# Designing a nanobody against a DUF6894 protein

The target is a DUF6894 domain-containing protein from Alphaproteobacteria, and the sequence used here may be a single domain of it. The binding site is a sheet of strands together with neighbouring loops rich in acidic residues. The binder is a 120-residue nanobody.

Target sequence: MPKYFIDVAEGTHFIEDEVGTILPDRESGRQVALQSLSDMIKEDLPTGENQTFIATVRDEQGEESYCAKITLSARSSTPLA

Starting nanobody: QVQLQESGGGLVQPGGSLRLSCAASGSDSFILRMGWYRQAPGKQREQVATISSDGRARYADSVKGRFTISRDNAKNTVYLQMNSLKPEDTAVYYCNAYYLDPDDNVGNSWGQGTQVTVSS

The two are predicted to dock like this:
Amino acid sequence: MPKYFIDVAEGTHFIEDEVGTILPDRESGRQVALQSLSDMIKEDLPTGENQTFIATVRDEQGEESYCAKITLSARSSTPLA
Amino acid sequence: QVQLQESGGGLVQPGGSLRLSCAASGSDSFILRMGWYRQAPGKQREQVATISSDGRARYADSVKGRFTISRDNAKNTVYLQMNSLKPEDTAVYYCNAYYLDPDDNVGNSWGQGTQVTVSS
Repeated sequence: MPKYFIDVAEGTHFIEDEVGTILPDRESGRQVALQSLSDMIKEDLPTGENQTFIATVRDEQGEESYCAKITLSARSSTPLA
Repeated sequence: QVQLQESGGGLVQPGGSLRLSCAASGSDSFILRMGWYRQAPGKQREQVATISSDGRARYADSVKGRFTISRDNAKNTVYLQMNSLKPEDTAVYYCNAYYLDPDDNVGNSWGQGTQVTVSS
């Protein structure tokens, strides 16, 4: 079964997957990447109004098979009357 | 887009040394990771060494102790010092870079490759 590497970034902070994970197919890699993004946001909630989180999946040849970006855009609302 | 220029390949005898260079240029992109892959004839391309923006280096088991990756942040250049070269190291060596463009999109660039030949 192929090995996939899921790298994550928050802005310019990059965490390279050094170990990789043996998964049955590209779809499994996609799902793991999305789960990694969800976990990262849950564990390290942003404090600003705009922030970008990225996950990429690459194979053993260095080819990217999937890239996902989650962007937070937030603002304070006017209080209700 | 980030463009990569490799140099330093050549022909060496077993036990010899070479130093590869890869310079990244173009646009206001931030380099997240740079590194080297290699492809021997008839084989799949494989990772050799990478270095992340925080300076952490990673090596394939087959080159640990013989190869060293380093970077010059001022020039956006990475180097691969290859010592104790073996015939099995014969391959085209490709530079690779992962980067963020000014719109926070990820880019993935490859060089055209430089030939390293270790003849017995």

All structures and binding outcomes here come from computation, not measurement. Residues are numbered sequentially along each chain rather than by an antibody scheme.

At the start, the binder's CDR1 and CDR2 loops lie against target T12, F14, E16 and E18. CDR3 covers target I54, T56, C67 and K69, while the framework meets the target's Q61–E63 loop. Each variant is made from the template, meaning the best design so far, and is compared with it.

## CDR1 and CDR3 around target F14

The first variant combines F30S in CDR1 with Y98M in CDR3. Binder F30 packs against target T12, while Y98 rests on target F14 and T56 and hydrogen-bonds to the latter. With these edits, predicted binding is about level with the template, which stays in place.

S30 makes no lasting contact, binder L32 and L100 also leave target T12, and M98 keeps only target F14. This suggests that the T12 packing and the tyrosine's hydrogen bond are dispensable here, although opposing effects could be cancelling.

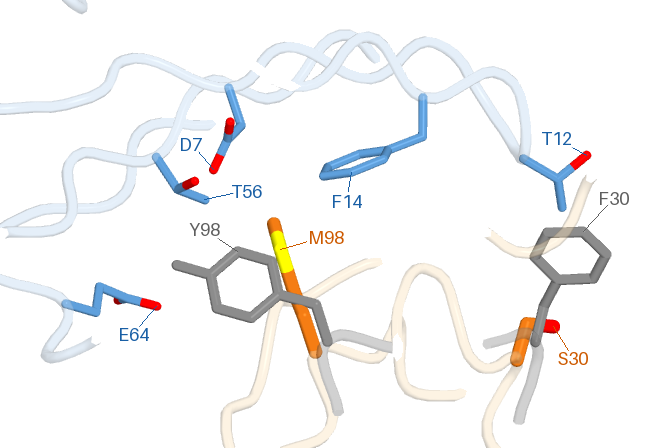
Binder edits F30S and Y98M near target T12, F14 and T56, with old side chains in gray, new ones in orange and target residues in blue. Throughout, dashed lines are the polar contacts of just the one model drawn; the description keeps to bonds found in a majority of the models.

R33A shortens a CDR1 arginine that lies against target F14, E16 and R58 and forms a salt bridge with E16. If this edit is made, the template is expected to be roughly matched as a binder, so R33 stays.

Alanine touches only target F14, while binder Q47 and T50 make new contacts with target E16. Losing the salt bridge may be offset by these contacts and by removing a positive charge from beside target R58.

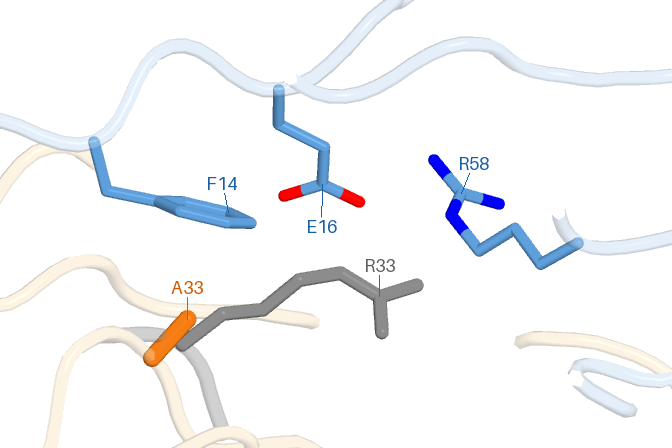
Binder edit R33A with target F14, E16 and R58.

Next come L32Y in CDR1 and D104E in CDR3. Binder L32 touches target T12 and F14, and D104 hydrogen-bonds to target K69 through its backbone. The modelled consequence is that binding improves, and both edits enter the template.

Y32 sits on target F14. E104 keeps the backbone bond and also packs against and hydrogen-bonds to target T52, plausibly thanks to its extra methylene. Binder Y98 gains hydrogen bonds to the backbone of target G62 and E64, while a few packing contacts elsewhere disappear. The gain cannot be assigned to either edit alone.

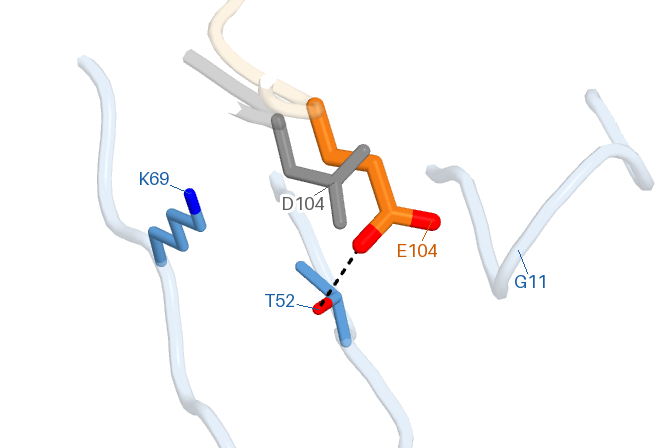
Binder edit D104E with target G11, T52 and K69.

## CDR3 on the strands, CDR2 alongside

Y98K replaces the ring that now lies against target T56, R58 and E64 and bonds to the backbone of G62 and E64. Its predicted effect on complex formation is a large loss, and the template keeps Y98.

No reliable bound arrangement emerges, so there are no new contacts to inspect. Since methionine was tolerated, a reasonable inference is that this position needs an uncharged side chain that packs well. Lysine would bring a charge onto the sheet, near target R58.

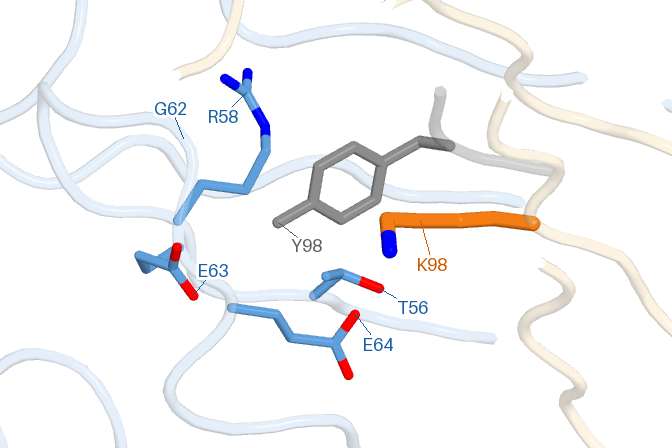
Binder edit Y98K with target T56, R58, G62 and E64.

L100P and N108K both alter CDR3. Binder L100 only grazes target G11 and I54, and N108 hydrogen-bonds to target E64. With this pair, the binder's computed hold on the target loosens greatly, and neither edit is kept.

Again the model cannot place the binder with confidence. Proline could distort the loop, or lysine could fit poorly despite the acidic residues nearby; the variant does not separate these possibilities.

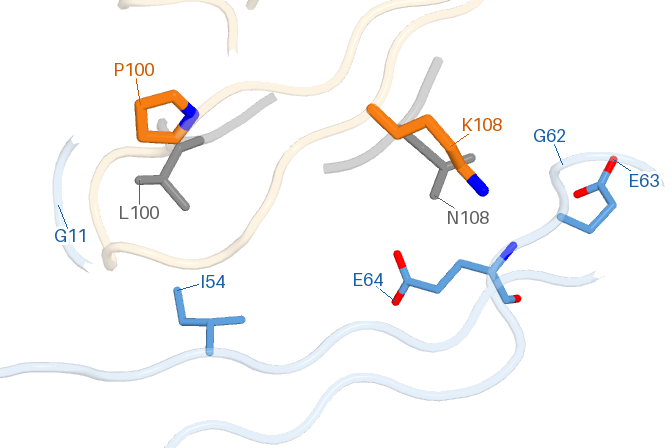
Binder edits L100P and N108K with target G11, I54 and E64.

S52T in CDR2 is paired with V106P in CDR3. Binder S52 makes only slight contact with target E16, and V106 lies on target I54 and T56. This variant gives a gain in predicted affinity and becomes the template.

Binder T52, with its added methyl group, packs against target F14 and E16. P106 rests on target I54 and C67. Proline offers a compact nonpolar surface and restricts the backbone, so it may help hold CDR3 in a shape that suits the sheet.

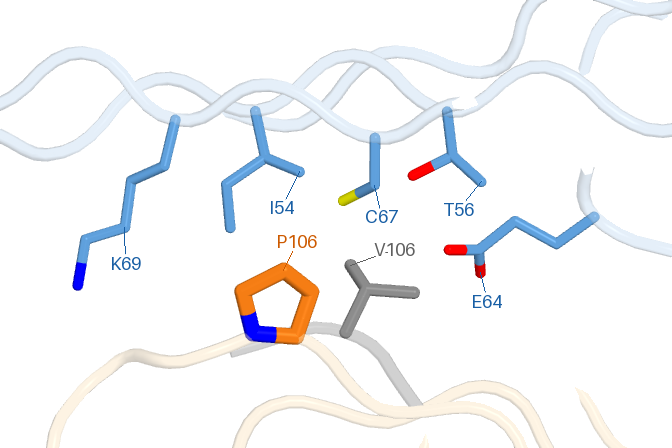
Binder edit V106P with target I54, T56 and C67.

R33K comes together with the reversal P106V. Binder R33 contacts target F14 and R58 and pairs with E16, while P106 covers target I54 and C67. Predicted binding falls far below that of the template, which is retained.

V106 touches the same residues as proline. K33 forms salt bridges with target D7 and E16, but leaves F14 and remains near the positive target R58. Both arginine and alanine touched F14, so that loss may matter, though either edit could be responsible.

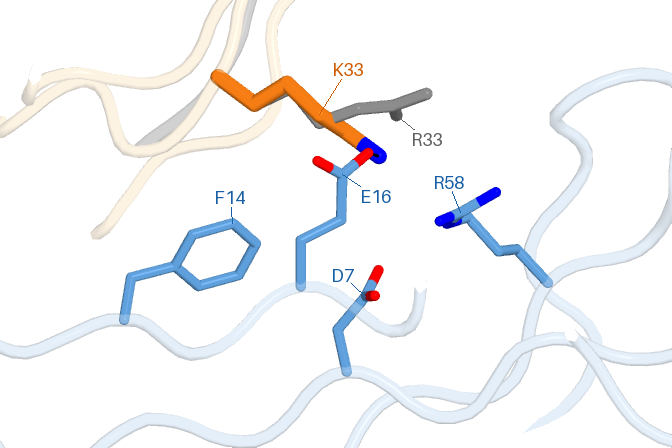
Binder edit R33K with target D7, F14, E16 and R58.

P106V alone tests the proline's seat on target I54 and C67. If it goes ahead, the template is expected to remain the better binder, so proline stays.

Valine keeps both partners, and binder N108 gains a hydrogen bond to the backbone of target G62. The contacts therefore do not explain the loss, which may reflect greater loop flexibility. The drop is smaller than in the previous variant, suggesting that R33K added a penalty of its own.

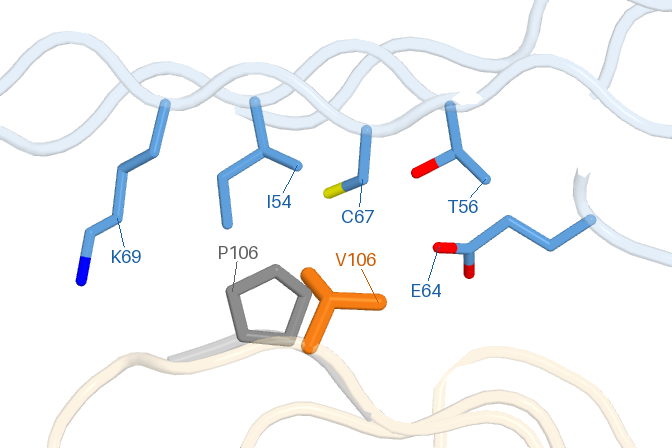
Binder edit P106V with target I54, T56 and C67.

## The edges of the site: target G11, E64 and K69

Y32L is combined with N108H. In the current template, binder Y32 spreads over target A9, T12 and F14 and hydrogen-bonds to the G11 backbone, while N108 just brushes target E64. The computed result is that binding worsens, and both edits are dropped.

L32 keeps target T12 and F14 but loses A9 and the backbone bond. H108 packs and hydrogen-bonds with target E64, and several polar contacts appear elsewhere. The missing reach and hydroxyl of tyrosine are a plausible cause, but a cost from histidine cannot be excluded.

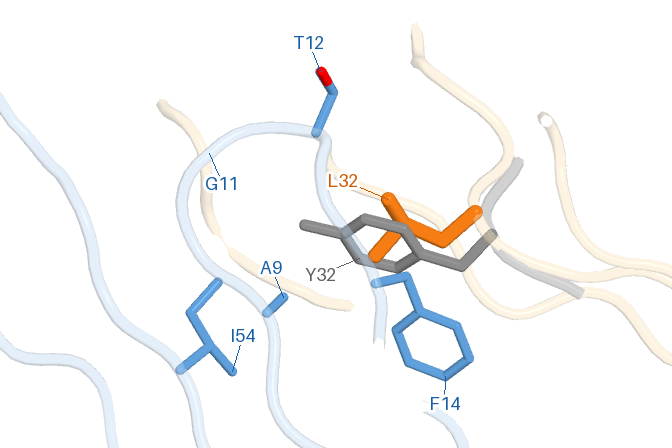
Binder edit Y32L with target A9, G11, T12 and F14.

N105F puts an aromatic ring where a CDR3 asparagine hydrogen-bonds to target K69. For complex formation, the prediction is a large loss, so N105 remains.

F105 lies against target C67, A68 and K69, but its side chain cannot accept a hydrogen bond. Neighbouring binder E104 also loses its bond to target T52. Added nonpolar contact seems a poor trade for these polar interactions.

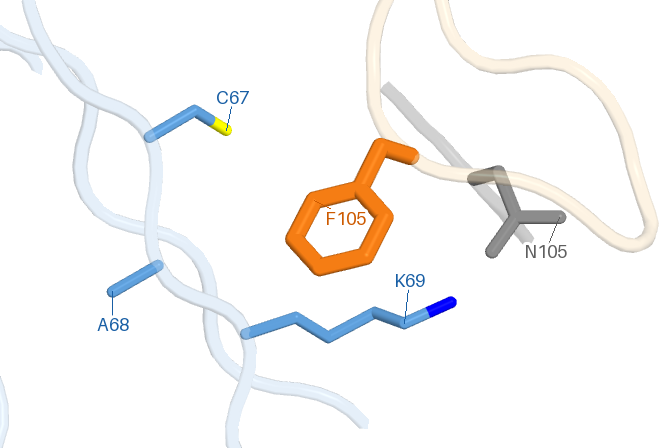
Binder edit N105F with target C67, A68 and K69.

N105S replaces that same partner of target K69 with a smaller polar residue. The binder's modelled grip loosens, and the template is unchanged.

Serine hardly reaches the lysine, and the hydrogen bond is gone. Together with the phenylalanine result, this suggests that position 105 needs an acceptor long enough to meet target K69.

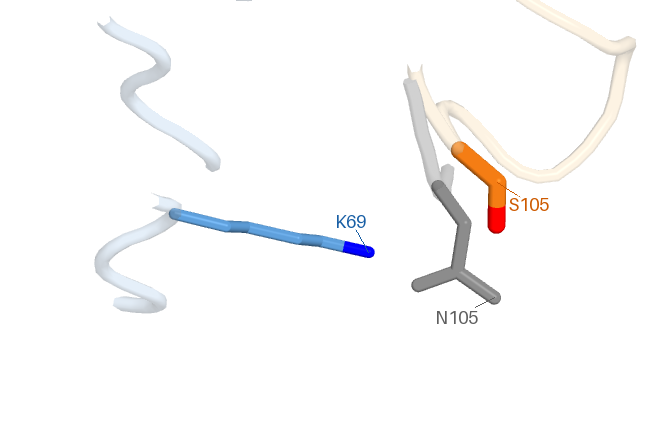
Binder edit N105S with target K69.

## CDR3 over target I54 and C67

L100Q and P106R make CDR3 more polar. Binder L100 lightly touches target G11 and I54, and P106 sits on I54 and C67. The variant shows a large loss of predicted affinity and is set aside.

Q100 only skims target I54. R106 contacts target I54, T56 and C67 and hydrogen-bonds to T56. However, it gives up proline's rigidity and brings a charge onto a largely nonpolar patch, which may explain the result. Glutamine's share is unknown.

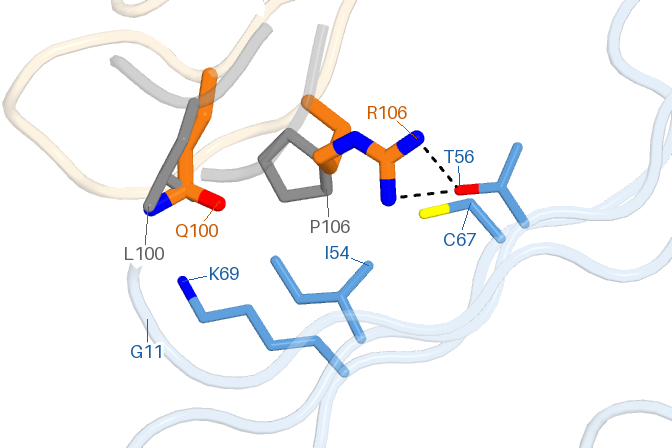
Binder edits L100Q and P106R with target G11, I54, T56 and C67.

L100V trims the leucine at the fringe of target G11 and I54. Predicted binding is essentially flat against the template, which keeps leucine.

Valine makes the same glancing contacts, so the exact size of this nonpolar side chain seems to matter little.

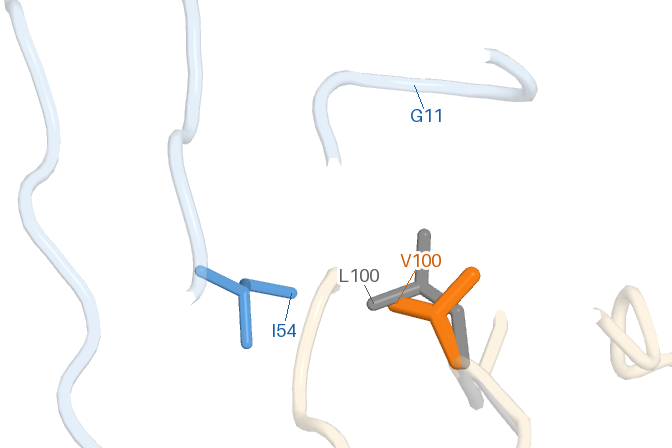
Binder edit L100V with target G11 and I54.

Y98F removes the hydroxyl from a ring whose only steady partner in this template is target T56. With this edit, the template is expected to be outperformed, and F98 is carried forward.

Phenylalanine packs against target F14, T56 and C67. Binder Y32 also reaches target I54, and binder T50 hydrogen-bonds to target E16. Without a hydroxyl to accommodate, the ring probably settles better onto the sheet. A preference for nonpolar packing also fits the methionine and lysine variants.

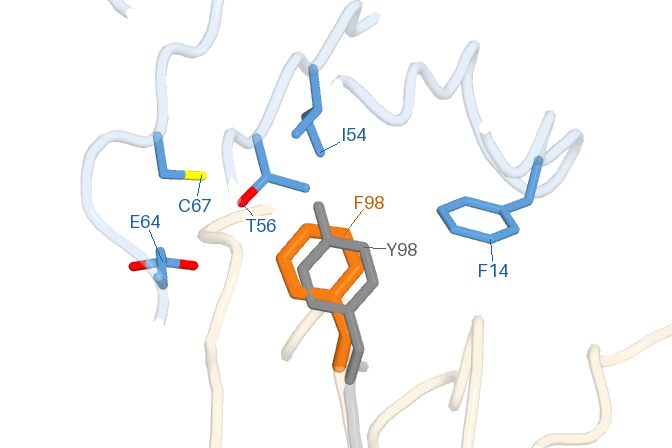
Binder edit Y98F with target F14, T56 and C67.

## Target K69 and positions away from the interface

D101T is paired with N105D in CDR3. Binder D101 has no persistent target contact, and N105 hydrogen-bonds to target K69. In the prediction, binding holds at about the same level, and the template stands.

T101 also stays clear of the target, while D105 forms a salt bridge with K69. Aspartate has asparagine's reach and can accept a hydrogen bond, which may be why it is tolerated. The charge brings no evident benefit in this pairing.

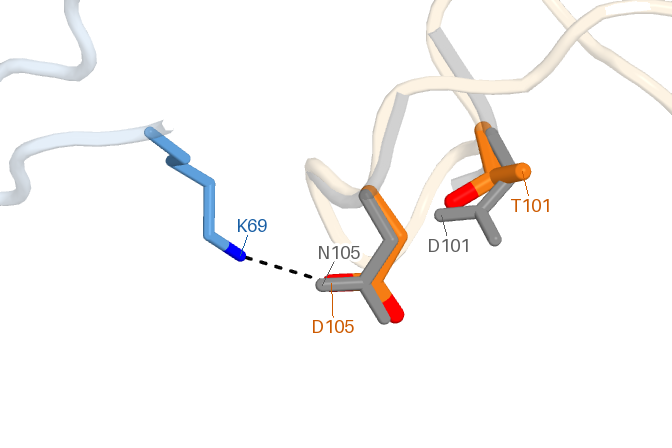
Binder edits D101T and N105D with target K69.

D28I in CDR1 together with D101T replaces aspartates that have no stable partner on the target. The computed effect on complex formation is little or no difference, and neither is adopted.

The new side chains make no steady contact either. Binder R33 gains a salt bridge to target D7, while some contacts with target E16 and C67 lapse, apparently with little net effect.

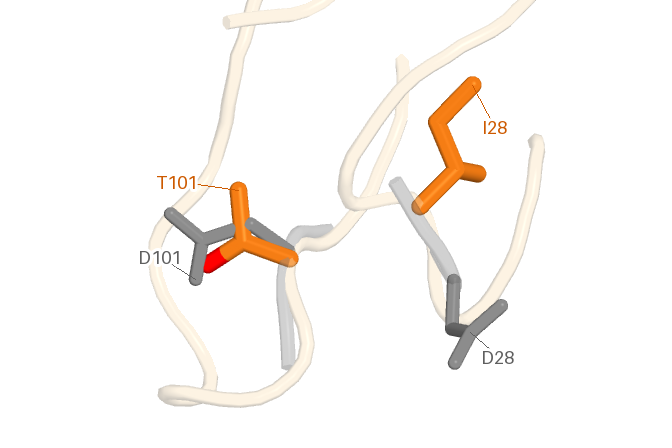
Binder edits D28I and D101T, with no target residue close enough to draw.

D28I now accompanies M34A, another CDR1 edit at a residue without steady target contact. The binder's predicted hold is about unchanged, so the template stays.

Neither new residue engages the target. Binder N108 gains packing against target E64, while binder Q44 leaves target Q61 and binder T50 loses its bond to target E16.

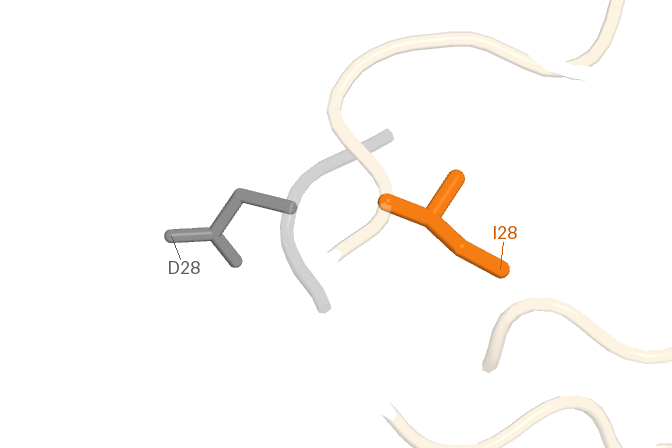
Binder edit D28I, with no target residue close enough to draw.

M34A alone shortens the same non-contacting methionine while leaving binder D28 in place. This variant gives a large loss in predicted affinity, and M34 is retained.

A34 still makes no steady contact, but binder Y32 shifts from target A9, G11 and T12 to bond with T56, and F98 gains target R58 and E64. This methionine usually points into a nanobody's core, so it may support CDR1. That explanation is tentative, because the contacts do not show why the same edit is tolerated alongside D28I.

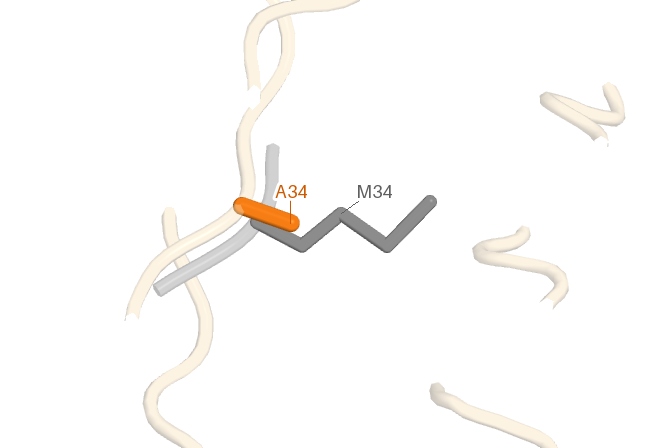
Binder edit M34A, with no target residue close enough to draw.

## What this target wants from a binder

The best design overall carries L32Y, S52T, Y98F, D104E and V106P. It is predicted to bind far better than the starting nanobody, with a confidently modelled interface.

Final nanobody: QVQLQESGGGLVQPGGSLRLSCAASGSDSFIYRMGWYRQAPGKQREQVATITSDGRARYADSVKGRFTISRDNAKNTVYLQMNSLKPEDTAVYYCNAFYLDPDENPGNSWGQGTQVTVSS

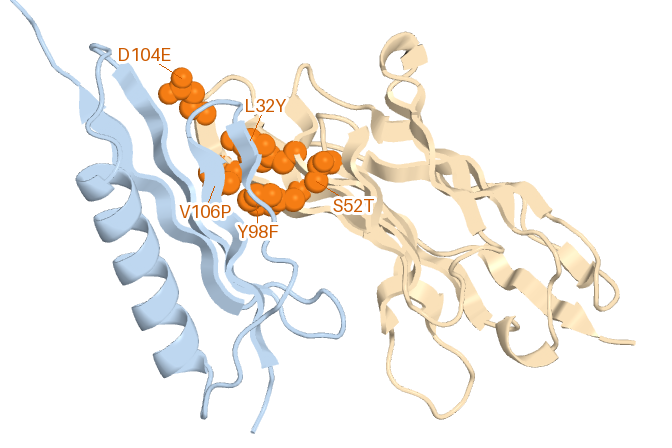
The whole final complex, with the target in pale blue, the binder in pale orange and side chains that differ from the start as orange spheres.

The predictions favor nonpolar coverage of target F14, I54, T56 and C67, with phenylalanine at binder position 98 and proline at 106. Each is supported by a single-edit comparison. Tyrosine at binder 32 extends that coverage and bonds to the target G11 backbone. Threonine at binder 52 meets target F14 and E16, and glutamate at 104 reaches target T52. These last three were only tested alongside other edits.

Around this centre, the predictions favor asparagine, or possibly aspartate, at binder 105 to meet target K69. Binder R33 and T50 engage target E16, although alanine at 33 was tolerated early on. Binder R56 and R58 meet target E18, and framework Y37, Q44, R45 and W110 hold the target's Q61–E63 loop, but these were never edited.

The predictions argue against lysine at binder 98 and against serine or phenylalanine at 105. They also disfavor replacing P106 and, less certainly, placing lysine at 33 or shrinking M34. The pairs L100P with N108K and L100Q with P106R are best avoided too. Extra contacts alone are a poor guide on this surface, since several variants gain them and still lose predicted affinity.